# Designing a minibinder against a DUF4376 protein

The target is a DUF4376 domain-containing protein from Rhodobacterales.

Target sequence: MPNIDLSQLVTAEDKATTARAAKYADLADLRWQRETGGLDLPDGLSVTTTREAQAQIASTVQNISAGLITEPVAWKLASGWADLTAAQITVIAGAVTDHVRCCFTAERNVAGQLAAQPGSLSGIDLDTIFGTAYAQAAQQWS

Starting binder: QSLAFMRRYLKHLARVKRSLEEKLARLRASGSSSEEEIEKVARMAKAIEEAAERVERRKEKAERKANQ

All structures and mutation effects here come from computational predictions of the interface, not from measurements.

## Round 1

What does H12W do in the binder's first helix?

It is predicted to be tolerated, without gain, so the starting design remains the current lead. That design cannot be placed reliably on the target, leaving its contacts unknown. The tryptophan rests against target G94, where the lack of a side chain may leave room for a ring.

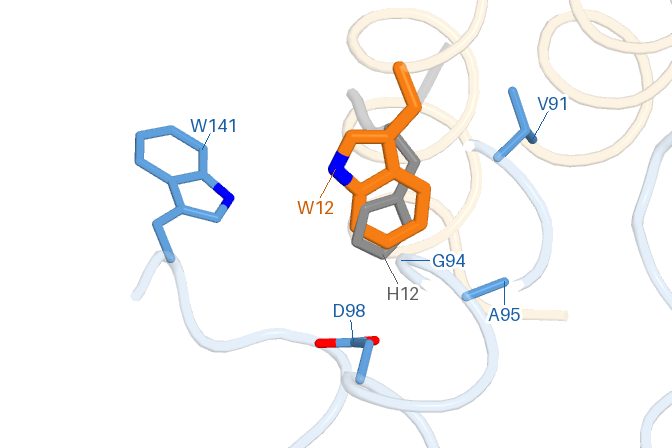
H12W near target G94 and D98, with the old side chain gray, the new one orange and target residues blue. Only one of the repeated predictions is pictured each time, with dashes for its possible hydrogen bonds; some don't hold up in repeat predictions, and the text doesn't count them.

## Round 2

How do Y9H and L13K in the first helix fare with M44V in the second?

Together they are predicted to weaken binding and are dropped. The binding position stays uncertain. Trading leucine for charged lysine may cost useful nonpolar surface, but no single mutation can be blamed.

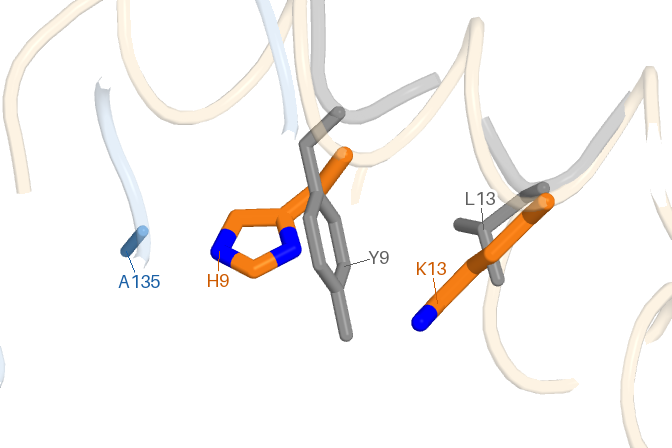
Y9H and L13K with target A135, the old binder overlaid on the new pose.

## Round 3

What comes of I48W in the second helix?

The predicted effect is negative. Tryptophan may be too bulky to replace isoleucine here, though there are no dependable contacts to confirm it.

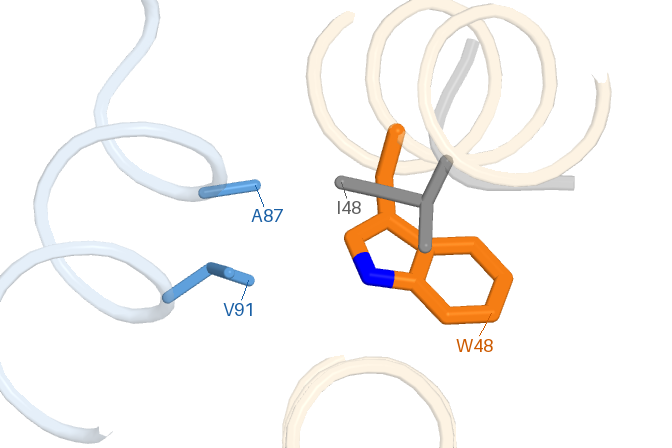
I48W with target A87 and V91.

## Round 4

Does V55L, also in the second helix, make a difference?

Yes, it underperforms in silico. Leucine is similarly nonpolar but longer and differently branched, so shape may matter. The modelled complex is too uncertain to show how.

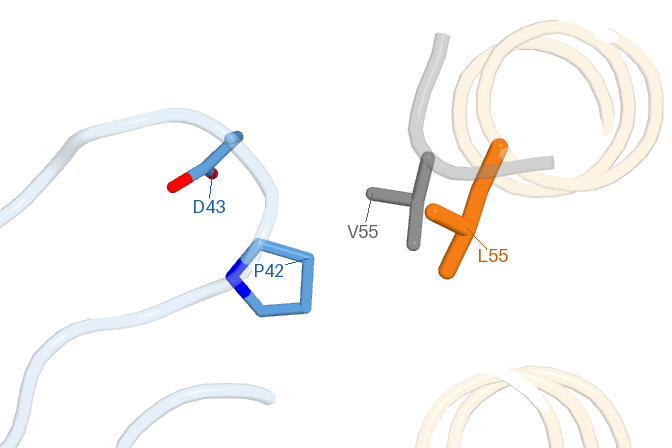
V55L with target P42 and D43.

## Round 5

What if F5V and Y9M in the first helix accompany M44L in the second?

The set is predicted to be tolerated, but is not kept. Two aromatic rings disappear and all three sites are nonpolar, yet the binder still has no clear seat on the target.

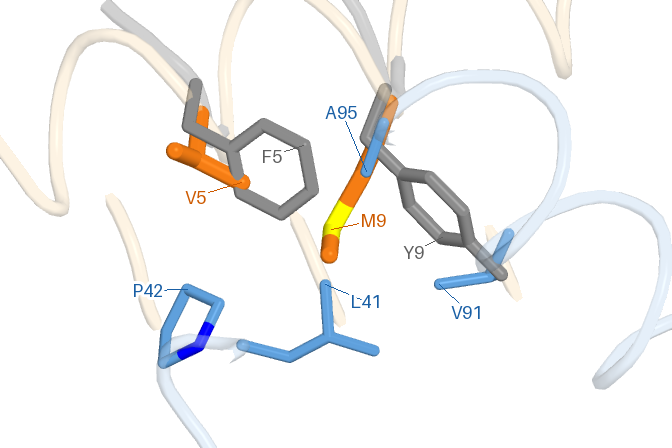
Y9M and F5V with target L41, P42, V91 and A95, the old binder overlaid on the new pose.

## Round 6

How does the second helix take K40H, V55Y and R58Y?

This variant is predicted to bind worse. It gives up two positive charges and introduces three rings, but without a trustworthy placement the cause stays open.

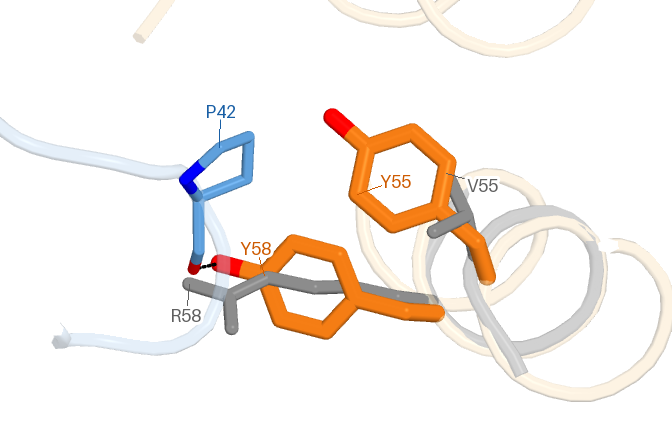
R58Y and V55Y with target P42, the old binder overlaid on the new pose.

## Round 7

What about Y9L and L13H in the first helix, plus R58W in the second?

The combination is predicted to be damaging. As in round 2, a more polar residue replaces binder L13. That is only a hint, since other mutations come along and no contacts are established.

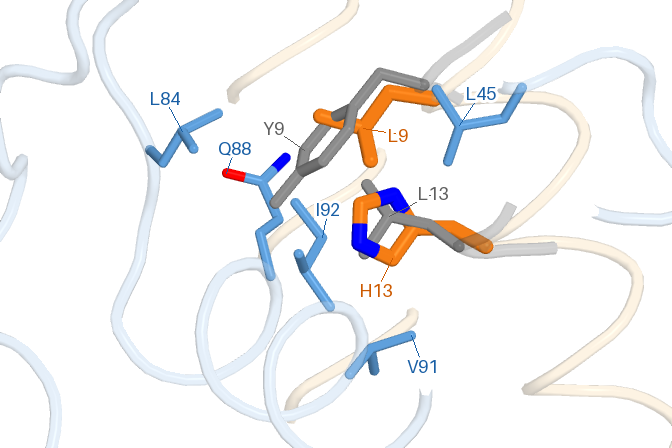
Y9L and L13H with target L45, Q88 and V91, the old binder overlaid on the new pose.

## Round 8

What follows from Q1N at the N-terminus, H12Y in the first helix and M44T in the second?

They underperform the current lead in silico. Position 12 gains a larger ring and position 44 becomes shorter and more polar, but the uncertain structure offers no explanation.

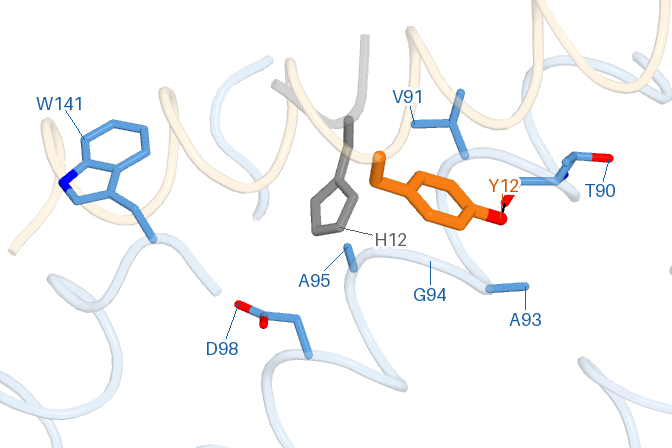
H12Y with target V91, G94, D98 and W141.

## Round 9

How does V16F in the first helix compare?

It is predicted to weaken binding. A phenyl ring may not fit where compact valine does, an inference from size alone because neither version docks convincingly.

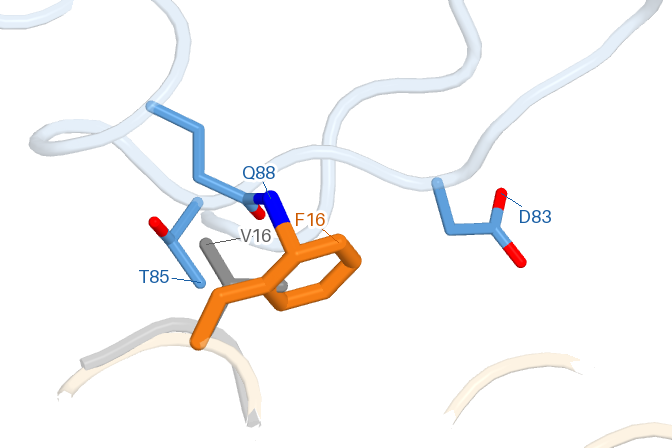
V16F with target D83, T85 and Q88, the old binder overlaid on the new pose.

## Round 10

What happens with Y9R alone?

Its predicted effect is negative. No reliable contacts emerge, but this first-helix site may prefer an aromatic surface to a flexible, charged chain.

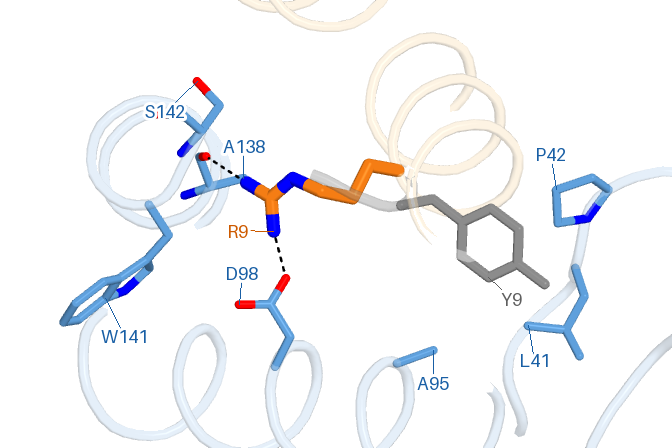
Y9R with target L41, P42, A95 and D98.

## Round 11

Does Q1P, in the loop that opens the binder, change anything?

The predicted effect is neutral, and glutamine stays. The new proline lies against target P42, a nonpolar contact that apparently adds little.

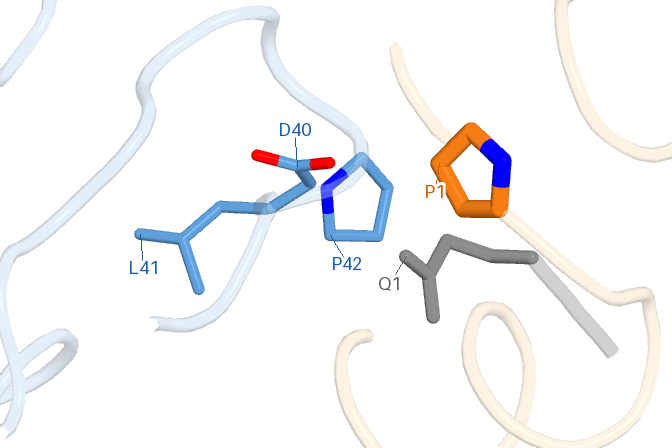
Q1P with target D40, L41 and P42.

## Round 12

What does shortening a first-helix side chain through R8A do?

It is predicted to be tolerated, and the current lead stands. Alanine only grazes target A138, and shedding arginine's bulk and charge seems insufficient to help.

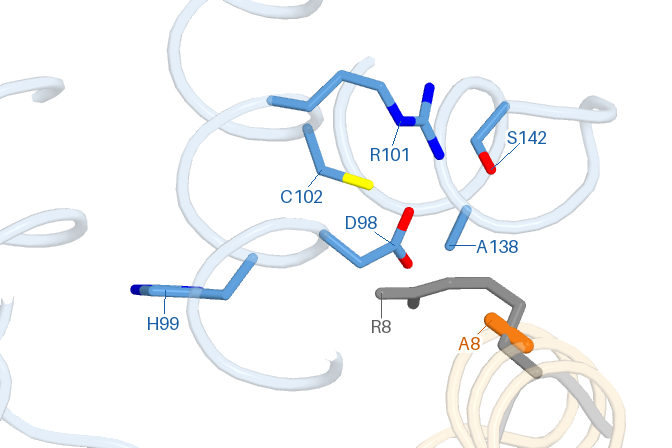
R8A with target D98, R101, A138 and S142.

## Round 13

How does Y9K fare in the first helix?

The variant is predicted to bind worse. Its placement is unresolved, but lysine echoes arginine in suggesting that positive charge is a poor substitute for this ring.

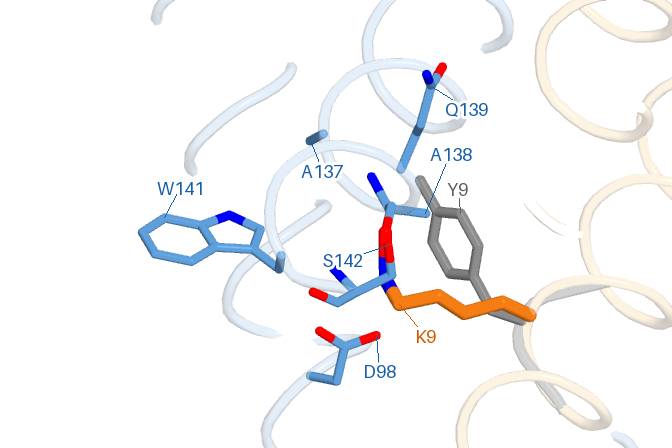
Y9K with target D98, A138 and W141, the old binder overlaid on the new pose.

## Round 14

What is the effect of E35S in the second helix?

Predicted binding is about the same, so the mutation is not retained. The serine makes no consistent contact with the target, which may be why losing the negative charge matters little.

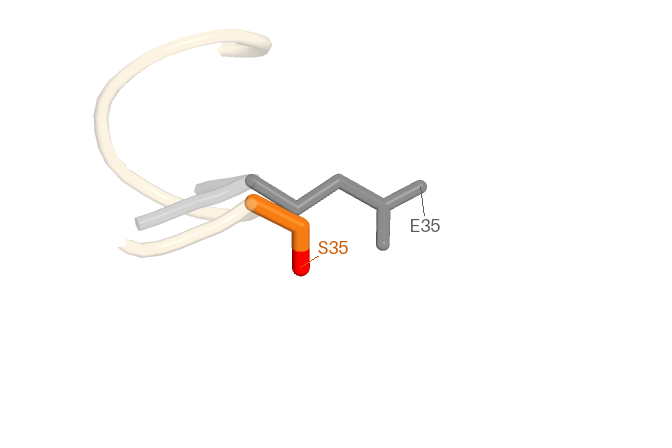
E35S, with no target residue near enough to draw.

## Round 15

What does R8N do in the first helix?

It is predicted to strengthen binding greatly, and this design becomes the current lead. The binder now takes a defined position, with N8 hydrogen-bonding to the backbone of target A138, in a helix near the target's C-terminus.

Alanine also removes the arginine but brings no gain. The benefit therefore probably comes from what asparagine adds: a short, neutral amide able to pair with an exposed backbone group.

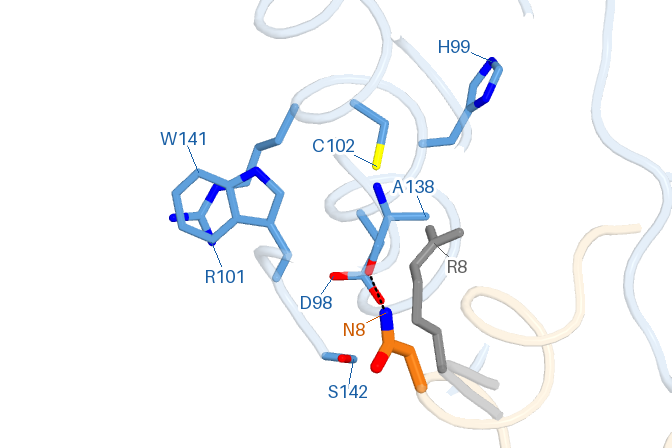
R8N with target D98, R101, A138 and S142.

## Round 16

With N8 in place, what comes of Y9F in the first helix and M44D and R58K in the second?

The trio outperforms the current lead by a wide margin in silico, and all three are carried forward. Binder F9 keeps tyrosine's packing against target L41, P42, D43, V91 and A95, while losing its hydrogen bond to D43. This mostly nonpolar patch may prefer a ring with no hydroxyl to bury.

Binder K58 preserves arginine's hydrogen bond to the backbone of target P42 but no longer leans on D43. Binder M44 only brushes target E71 and T85, whereas D44 puts a negative charge near E71, normally a liability. These contacts do not readily explain the gain, and no one mutation can take the credit.

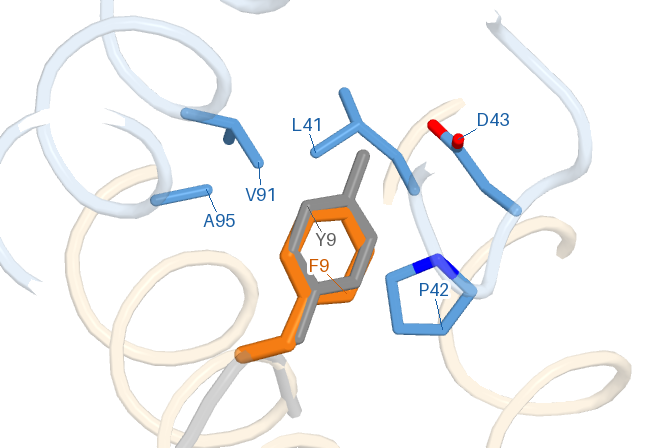
Y9F with target L41, P42, D43, V91 and A95.

## Round 17

What if N8R and H12F in the first helix join D44T in the second?

The set is predicted to be severely damaging and is discarded. Binder N8 bonds to the backbone of target A138 and rests on S142. R8 instead forms a salt bridge with target D98 while pressing against the like-charged R101.

Binder H12 packs against target V91, G94 and D98, and hydrogen-bonds to D98 and the G94 backbone. Phenylalanine cannot make those bonds and lies against target T90, A93 and G94. Binder T44 removes the like-charge pairing with target E71 and touches I69.

The whole binder shifts. Its A4, F5 and M6 lose target A138, L39 and P42, respectively, while its F5, R7 and F9 gain A95, W141 and G94. The lost hydrogen bonds plausibly drive the decline, and round 15 supports a role for position 8, but the three effects are not separated here.

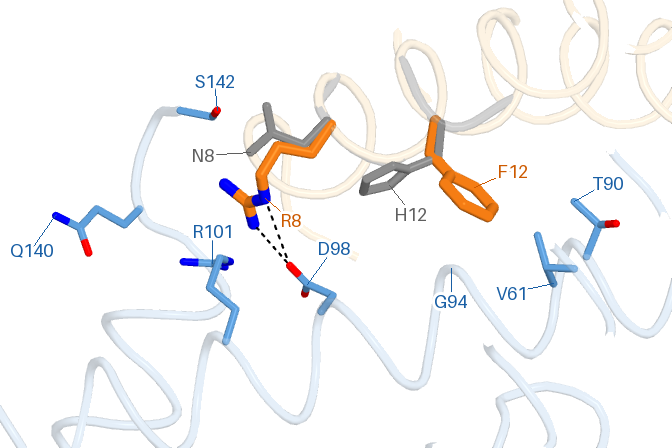
N8R and H12F with target T90, G94, D98 and R101, the old binder overlaid on the new pose.

## Round 18

Does K11R in the first helix alter the picture?

It is predicted to be tolerated with no real advantage, so lysine stays. Both side chains rest on target S142 and hydrogen-bond to its backbone, suggesting that either long, basic residue serves. Binder R7 loses its own hydrogen bond to S142 at no evident net cost.

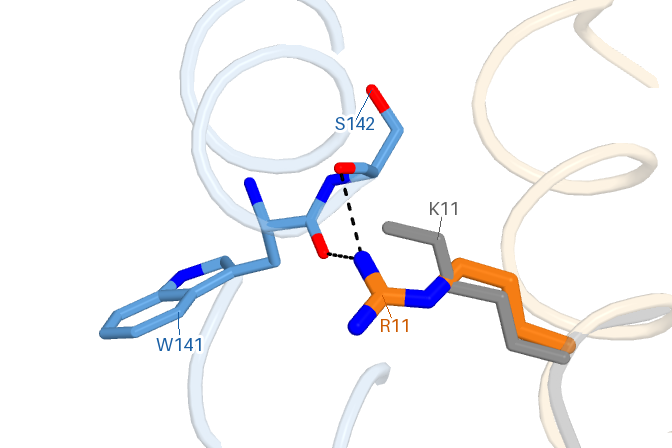
K11R with target W141 and S142.

## The final design

The best design comes from round 16 and carries R8N, Y9F, M44D and R58K. It is predicted to bind far better than the start, with a confidently modelled interface.

Final binder: QSLAFMRNFLKHLARVKRSLEEKLARLRASGSSSEEEIEKVARDAKAIEEAAERVERKKEKAERKANQ

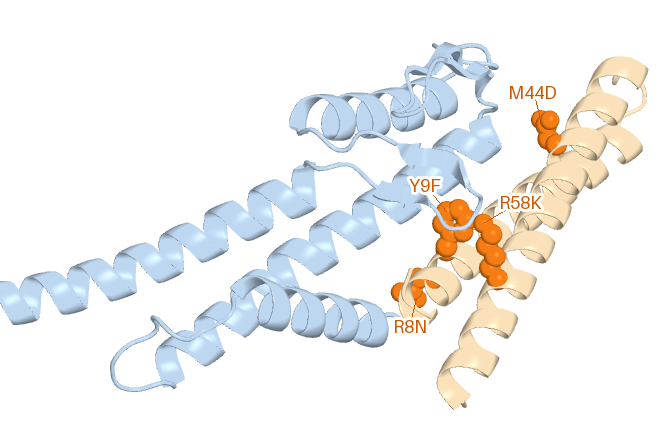
The final complex, with the target pale blue, the binder pale orange and side chains that differ from the start as orange spheres.

## What does this target want from a binder?

The predictions favor a first helix that combines hydrogen bonds with nonpolar packing. The clearest preference is asparagine at binder position 8, reaching the backbone of target A138. Phenylalanine at 9 fits the patch around target L41, P42, V91 and A95, and histidine at 12 bonds to target G94 and D98, though neither has a benefit shown in isolation. Binder F5, M6, L13 and V16 add nonpolar contacts, while lysine or arginine at 11 meets target S142.

On the second helix, the modelled interface sets I48 against target A87, V55 and K58 against the target's P42 loop, and K40 in a salt bridge with target E71. Binder D44 arrives as part of a group, so it does not establish a need for an acid there.

The predictions disfavor arginine in place of N8 and, at least in the starting design, positive charge at 9 or the larger side chains tried at 16, 48 and 55.